Replacements in a minibinder against a plasmid stabilization protein

The target was a plasmid stabilization protein from Verrucomicrobiota.

Target sequence: MSVEVFPAARERLIAIWQYTAETWGDEQADQYVGDLVAHARVLASRKPFWRPVKEHGFHGVFCSRFRHHHLFFREFPDGGIGVLSILHESMELPHRLKEDMGAE

Starting binder sequence: MRELIRRHRAAIARLRAGEFNAETKEIASRLWLAHFGTPDDLSNMTPSAISPENQRLAAELTAVNRELLHAFKRASQ

Modelled complex:
């Protein structure tokens, strides 16, 4: 099964790395981003834990939590996933998700 | 690993030259992300039993991946 990380989500990952590195150092930032990506990689086999995003305008979008971040994604017809955004739990999630889905 | 290092350095050079557009962002962010979380990530699979050359290349790849991200941040400002 494939995992595609869309451009907006890649930029979110870069920002997460930068914040983590500034706070905890480069090794911790590499570890945290690596763990986030590993989580995304196994998501397709974890369907019972997918939570639908229920707000209007997010049909077919699911959410999964990893530590302090939420990964937002869609399922491809082949069973793989496309990661649309990765947002810190403190963010205005529906607003930021709409930005990322429309940004590209 | 040598090819990935070459690609990283090329992307860094473009970013440092001021190329911050959709193409260079796509190339750089894909290269940066590819370093993490794949089944063929040598940093997780082959620690001390591998040749000194492969250990050196793995360390260099880690360092250049961090350098790519710093160049990306600088170019985005």
């Amino acid at each position: 099964m494939s995992v595609e990380v869309f451009p907006a989500a890649r930029e979110r990952l870069i920002a997460i790395w930068q914040y983590t590195a500034e706070t905890w150092g480069d090794e911790q930032a590499d570890q945290y981003v690596g763990d986030l990506v590993a989580h995304a990689r196994v998501l397709a086999s974890r369907k019972p834990f997918w939570r639908p995003v229920k707000e209007h305008g997010f049909h077919g979008v699911f959410c999964s939590r990893f530590r302090h971040h939420h990964l937002f994604f869609r399922e491809f017809p082949d069973g793989g996933i496309g990661v649309l955004s990765i947002l810190h739990e403190s963010m205005e999630l529906p607003h930021r998700l709409k930005e990322d889905m429309g940004a590209e | 690993m040598r090819e990935l290092i070459r690609r990283h350095r090329a992307a860094i050079a473009r970013l440092r030259a001021g190329e911050f557009n959709a193409e260079t962002k796509e190339i750089a962010s894909r290269l940066w992300l590819a370093h993490f979380g794949t089944p063929d990530d040598l940093s997780n699979m082959t620690p001390s039993a591998i040749s000194p050359e492969n250990q050196r290349l793995a360390a260099e790849l880690t360092a250049v991946n961090r350098e790519l991200l710093h160049a990306f941040k600088r170019a985005s400002q």

All structures and changes in binding described here were computed, not measured.

The first candidate, G37R/P39K, altered the binder's second helix, where G37 grazed target V37 and R41, and P39 rested against R41. It ranked far higher than the start and became the current lead. Binder R37 packed against target R41 and made a backbone hydrogen bond to it, while K39 had no steady partner. Binder D40 and D41 gained salt bridges to R41, although K25, R66 and F72 each lost contact with part of the target. Closer engagement of R41 probably explained the gain, but neither replacement was tested alone.

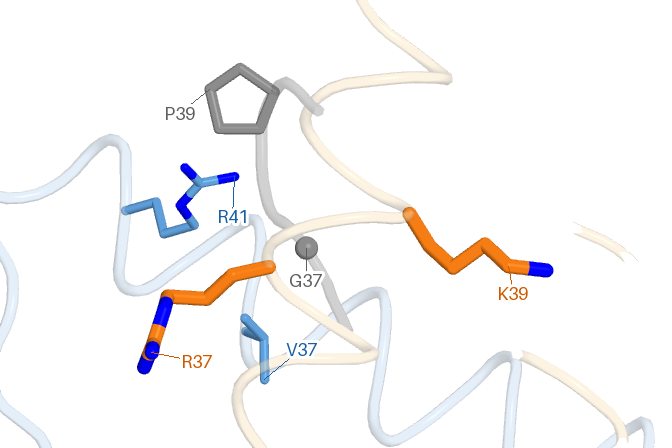
G37R/P39K beside target V37 and R41, with old side chains gray, new ones orange and target residues blue. Here and below, any dashes link polar atoms that lie close in one sampled model; a bond that most other predictions lack is treated as absent in the text.

E26M/R66K replaced two salt-bridging residues: binder E26 paired with target R10, and binder R66 with target D30. The candidate was predicted to bind worse and was dropped. M26 only brushed R10, and K66 held no lasting contact. Methionine lacks a charge and lysine has less reach than arginine, so either lost bridge could have been responsible.

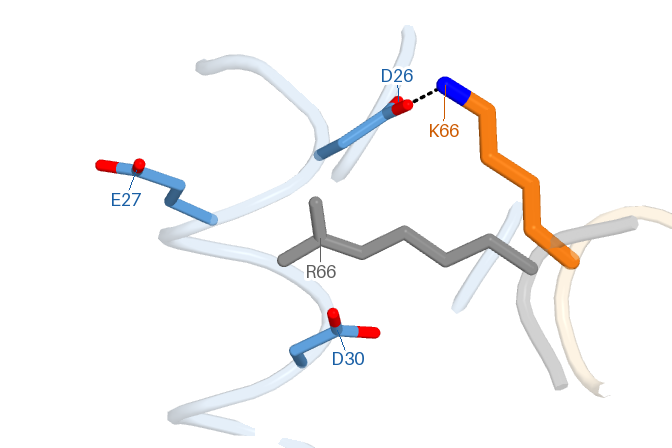
R66K near target D26, E27 and D30.

D40Y changed an aspartate that lay against target A38 and formed a salt bridge with target R41. It was predicted to destabilize the complex greatly and was rejected. Tyrosine still touched both residues but lost the charge pairing. Beyond that loss, its broad, rigid ring may have fitted poorly against the target helix.

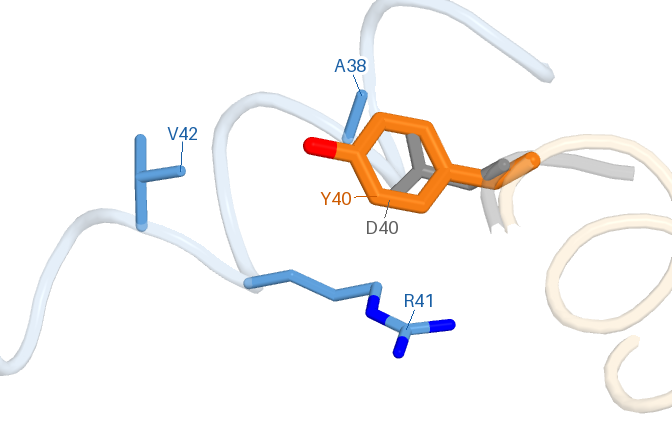
D40Y with target A38, R41 and V42.

In I27E/F72Y, neither original residue had a steady target contact in the current lead. The ranking hardly moved, and the lead stayed. Binder E27 remained unengaged, while Y72 hydrogen-bonded to target E11 and packed against target I14. These added contacts brought no evident net benefit.

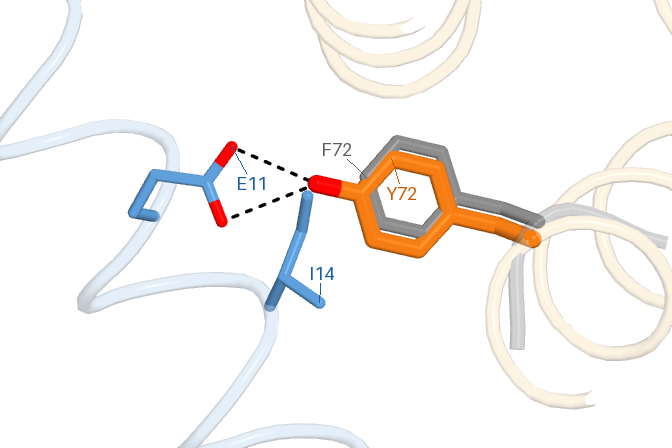
F72Y beside target E11 and I14.

D40M/K73L replaced the aspartate at target A38 and R41 along with a third-helix lysine that skimmed target Q18. The pair was computed to be neutral and was not kept. Binder M40 lay across target V37, A38 and R41, and L73 against Q18, while binder R37 lost its hold on R41. New nonpolar packing may have offset the missing salt bridge, with flexible methionine fitting where tyrosine had not.

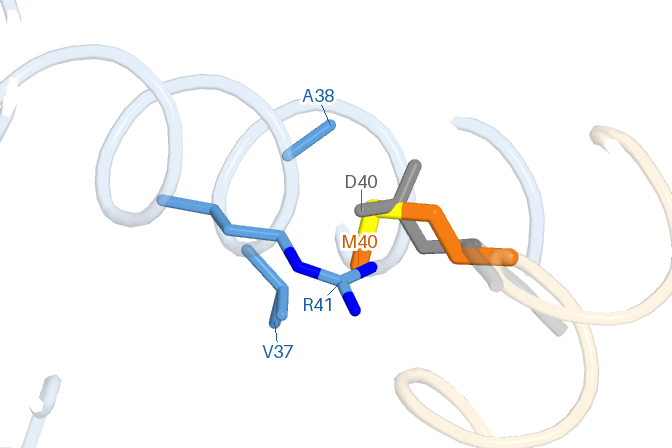
D40M with target V37, A38 and R41.

Next came K25I/R37D. Binder K25 lightly touched target E11, and R37 met target R41 through packing and a backbone hydrogen bond. This candidate ranked lower than the current lead. I25 had no steady contact, and D37 exchanged the hydrogen bond for a salt bridge to R41. Both new residues are mediocre helix formers, aspartate especially, but the cost could not be assigned to either.

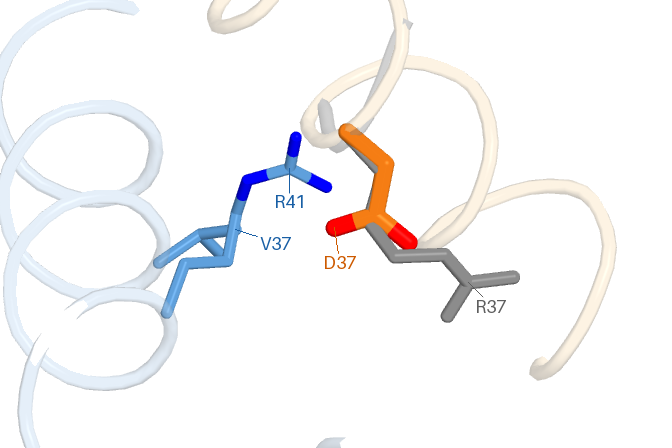
R37D near target V37 and R41.

K73R lengthened the binder side chain that grazed target Q18. Predicted binding was essentially unchanged, so lysine stayed. Arginine packed against Q18 and formed a salt bridge with target E22, perhaps earning little because water competes well for exposed charges.

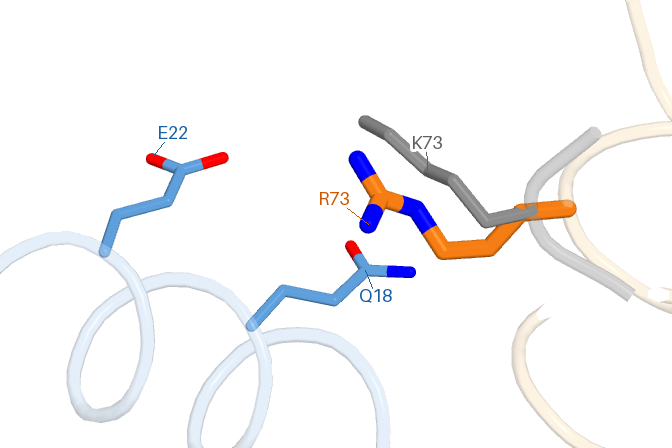
K73R beside target Q18 and E22.

R37E/F72Y changed the arginine that packed and hydrogen-bonded with target R41, together with the phenylalanine lacking a steady partner. It was predicted to improve binding and became the current lead. Binder E37 kept both interactions with R41, and Y72 hydrogen-bonded to target E11. Removing a positive charge beside R41 plausibly helped, since the earlier pair containing F72Y had been neutral, although neither replacement was isolated.

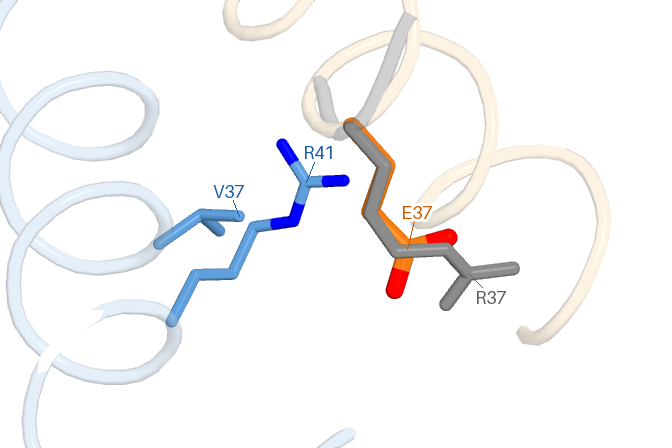
R37E with target V37 and R41.

L33Y/D40G altered a leucine seated against target V5, R10 and V37, and the aspartate at target A38 and R41. The result was computed to be strongly unfavorable, and the lead stood. Binder Y33 additionally reached target L13, but G40 scarcely met R41, and binder R30 lost a salt bridge to target E4. Crowding by tyrosine, the lost aspartate contacts or helix loosening by glycine could each have contributed.

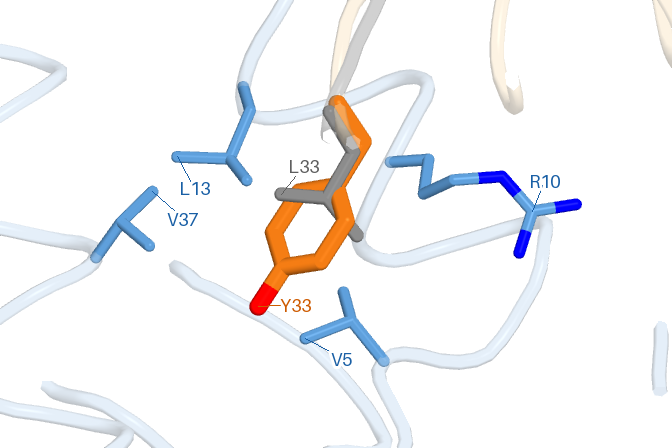
L33Y among target V5, R10, L13 and V37.

W32V replaced a second-helix tryptophan that spanned target L13, I14, W17 and V33. It was predicted to stabilize the complex and was carried forward. Valine touched only I14, but binder F36 and R66 now packed against target W17, and R66 also against target D30. Binder R30 and Y72 lost their polar links to target E4 and E11, respectively. The smaller side chain may have let its neighbors settle more closely around W17.

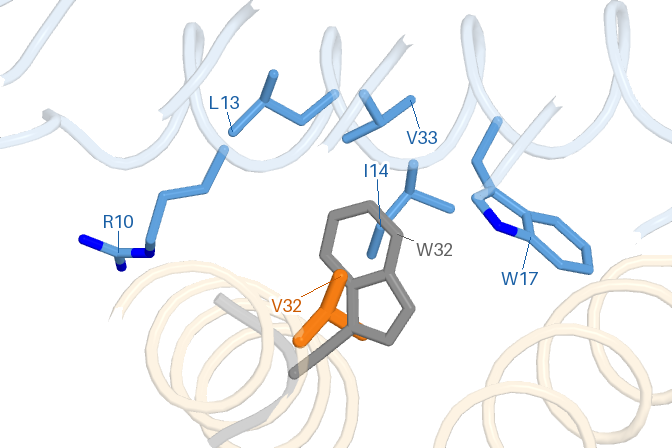
W32V with target R10, L13, I14, W17 and V33.

In the third helix, L69H changed a leucine that lay against target I14 and W17 and made a backbone hydrogen bond to target Q18. It ranked level with the current lead and was set aside. Histidine preserved all these contacts, suggesting that a polar ring could fill the same space.

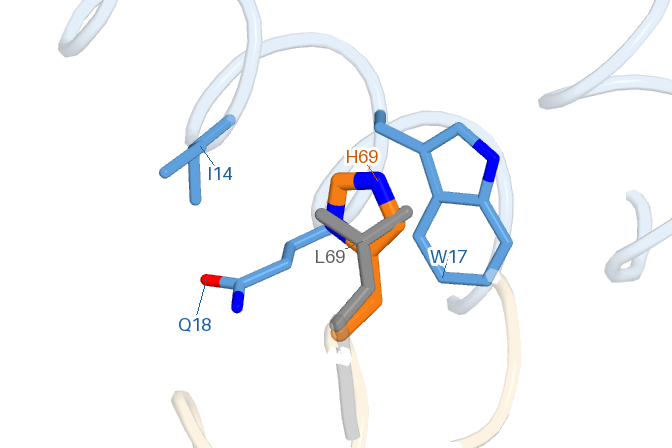
L69H beside target I14, W17 and Q18.

E37V removed the glutamate that met target R41 through packing and a backbone hydrogen bond. The candidate was predicted to bind about equally well, and glutamate was retained. The new valine kept only the packing, so neither the negative charge nor the hydrogen bond appeared essential.

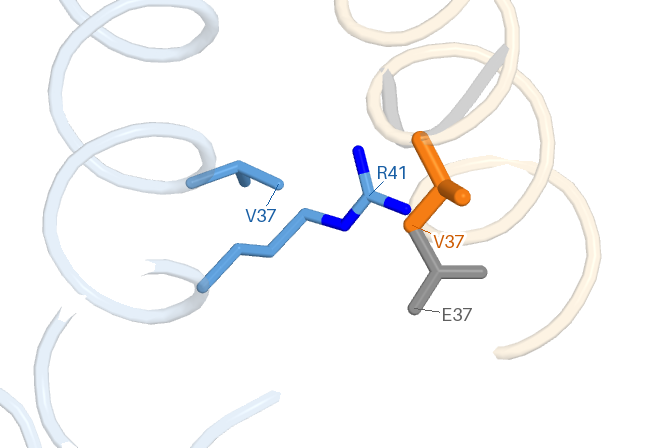
Binder replacement E37V near the target's V37 and R41.

S29D/H70R changed two hydrogen-bonding residues: binder S29 bonded to target R10, and H70 to target D26 while leaning on target W17. Computed stability stayed much the same, as did the lead. Both hydrogen bonds became salt bridges, and D29 reached target I14. However, D29 also sat near the like-charged target E11, which may have canceled any benefit.

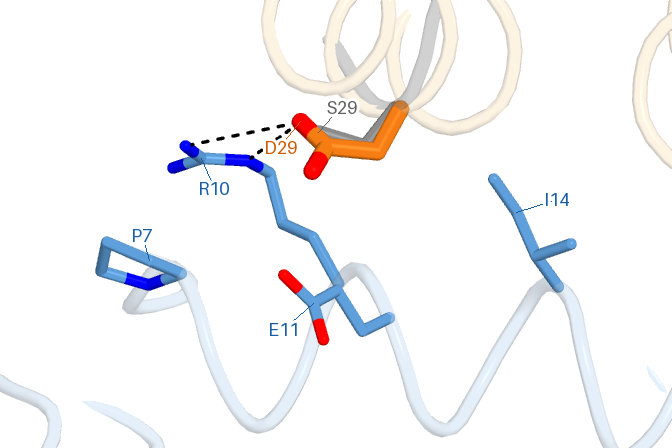
S29D among target P7, R10, E11 and I14.

R30Q/D41W replaced an arginine pressed against the like-charged target R10 and an aspartate paired with target R41. It ranked about the same and was not adopted. Binder Q30 only brushed R10, W41 found no steady partner, and E37 lost its backbone hydrogen bond. Relief of repulsion may have balanced these losses, or the contacts may have mattered little.

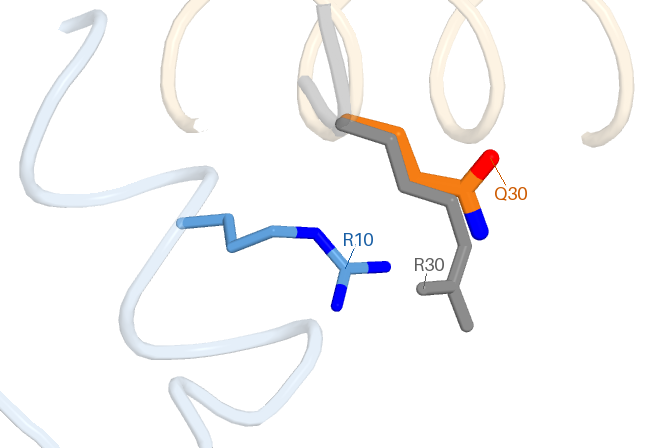
R30Q beside target R10.

H70Q exchanged the histidine that touched target W17 and hydrogen-bonded to target D26. No real change in binding was predicted, and histidine remained. Glutamine made only glancing contact with either residue, implying that this position contributed modestly.

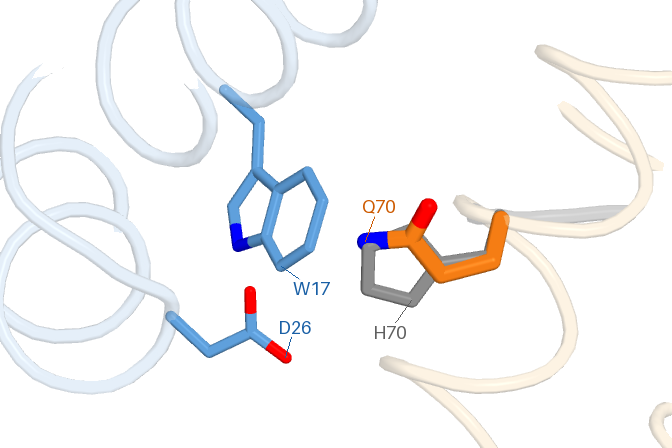
H70Q with target W17 and D26.

L33I/L69I altered two leucines, the first against target V5, R10 and V37 and the second at target I14, W17 and Q18. The pair was computed to be neutral and was left out. Binder I33 lost V37, and I69 lost I14 and the backbone hydrogen bond to Q18. Binder R30 and Y72 regained their links to target E4 and E11, possibly compensating.

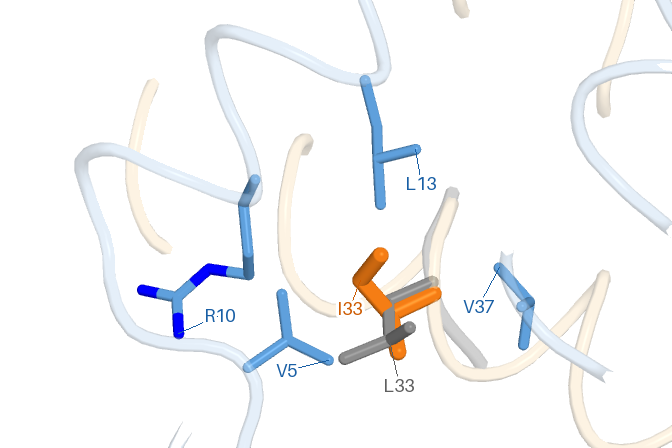
L33I among target V5, R10, L13 and V37.

R30N shortened and neutralized the arginine lying against target R10. The candidate ranked alongside the current lead without displacing it. Asparagine kept the packing and added a hydrogen bond to R10, so the neighboring positive charges had apparently cost little.

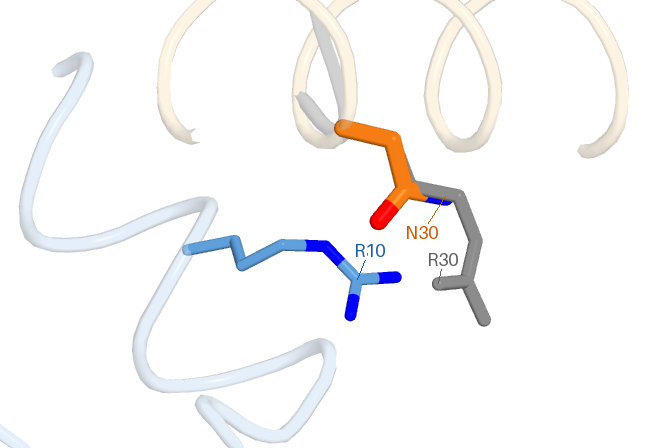
R30N next to target R10.

K25R/P52A changed the lysine that skimmed target E11 and a third-helix proline with no steady target contact. Predicted binding was about the same, and neither replacement was kept. Binder R25 formed a salt bridge with E11 and Y72 hydrogen-bonded to it, while A52 stayed unengaged. Polar contacts to E11 again seemed to add little.

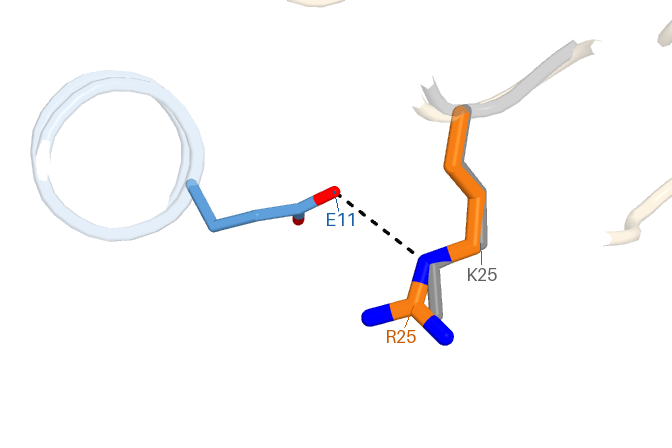
K25R beside target E11.

The best design overall was the lead established by W32V. It carried W32V/G37E/P39K/F72Y relative to the start, ranked far higher, and had a confidently predicted interface.

Final binder sequence: MRELIRRHRAAIARLRAGEFNAETKEIASRLVLAHFETKDDLSNMTPSAISPENQRLAAELTAVNRELLHAYKRASQ

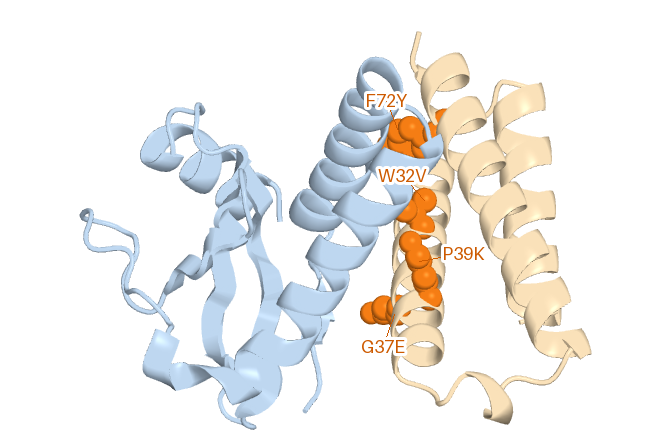
The final complex, with the target pale blue, the binder pale orange and side chains that differ from the start as orange spheres.

The predictions favored a binder with a nonpolar center spread over its second and third helices. Position 32 did better with valine than tryptophan beside target I14, and position 33 accepted leucine or isoleucine against target V5 and R10. Binder F36, never varied, covered target W17, D30, V33, G34 and V37, while position 69 accepted several medium-sized side chains at W17.

Around this center, the favored design surrounded target R41 with binder E37, D40 and D41, although valine served equally at 37 and methionine was tolerated at 40 alongside K73L. It also kept the salt bridges from binder E26 to target R10 and from binder R66 to target D30. The predictions argued against tyrosine at 40 and against the pairs L33Y/D40G, E26M/R66K and K25I/R37D. Candidates with extra polar contacts at binder positions 25, 29, 30, 70 and 73 showed no clear predicted gain.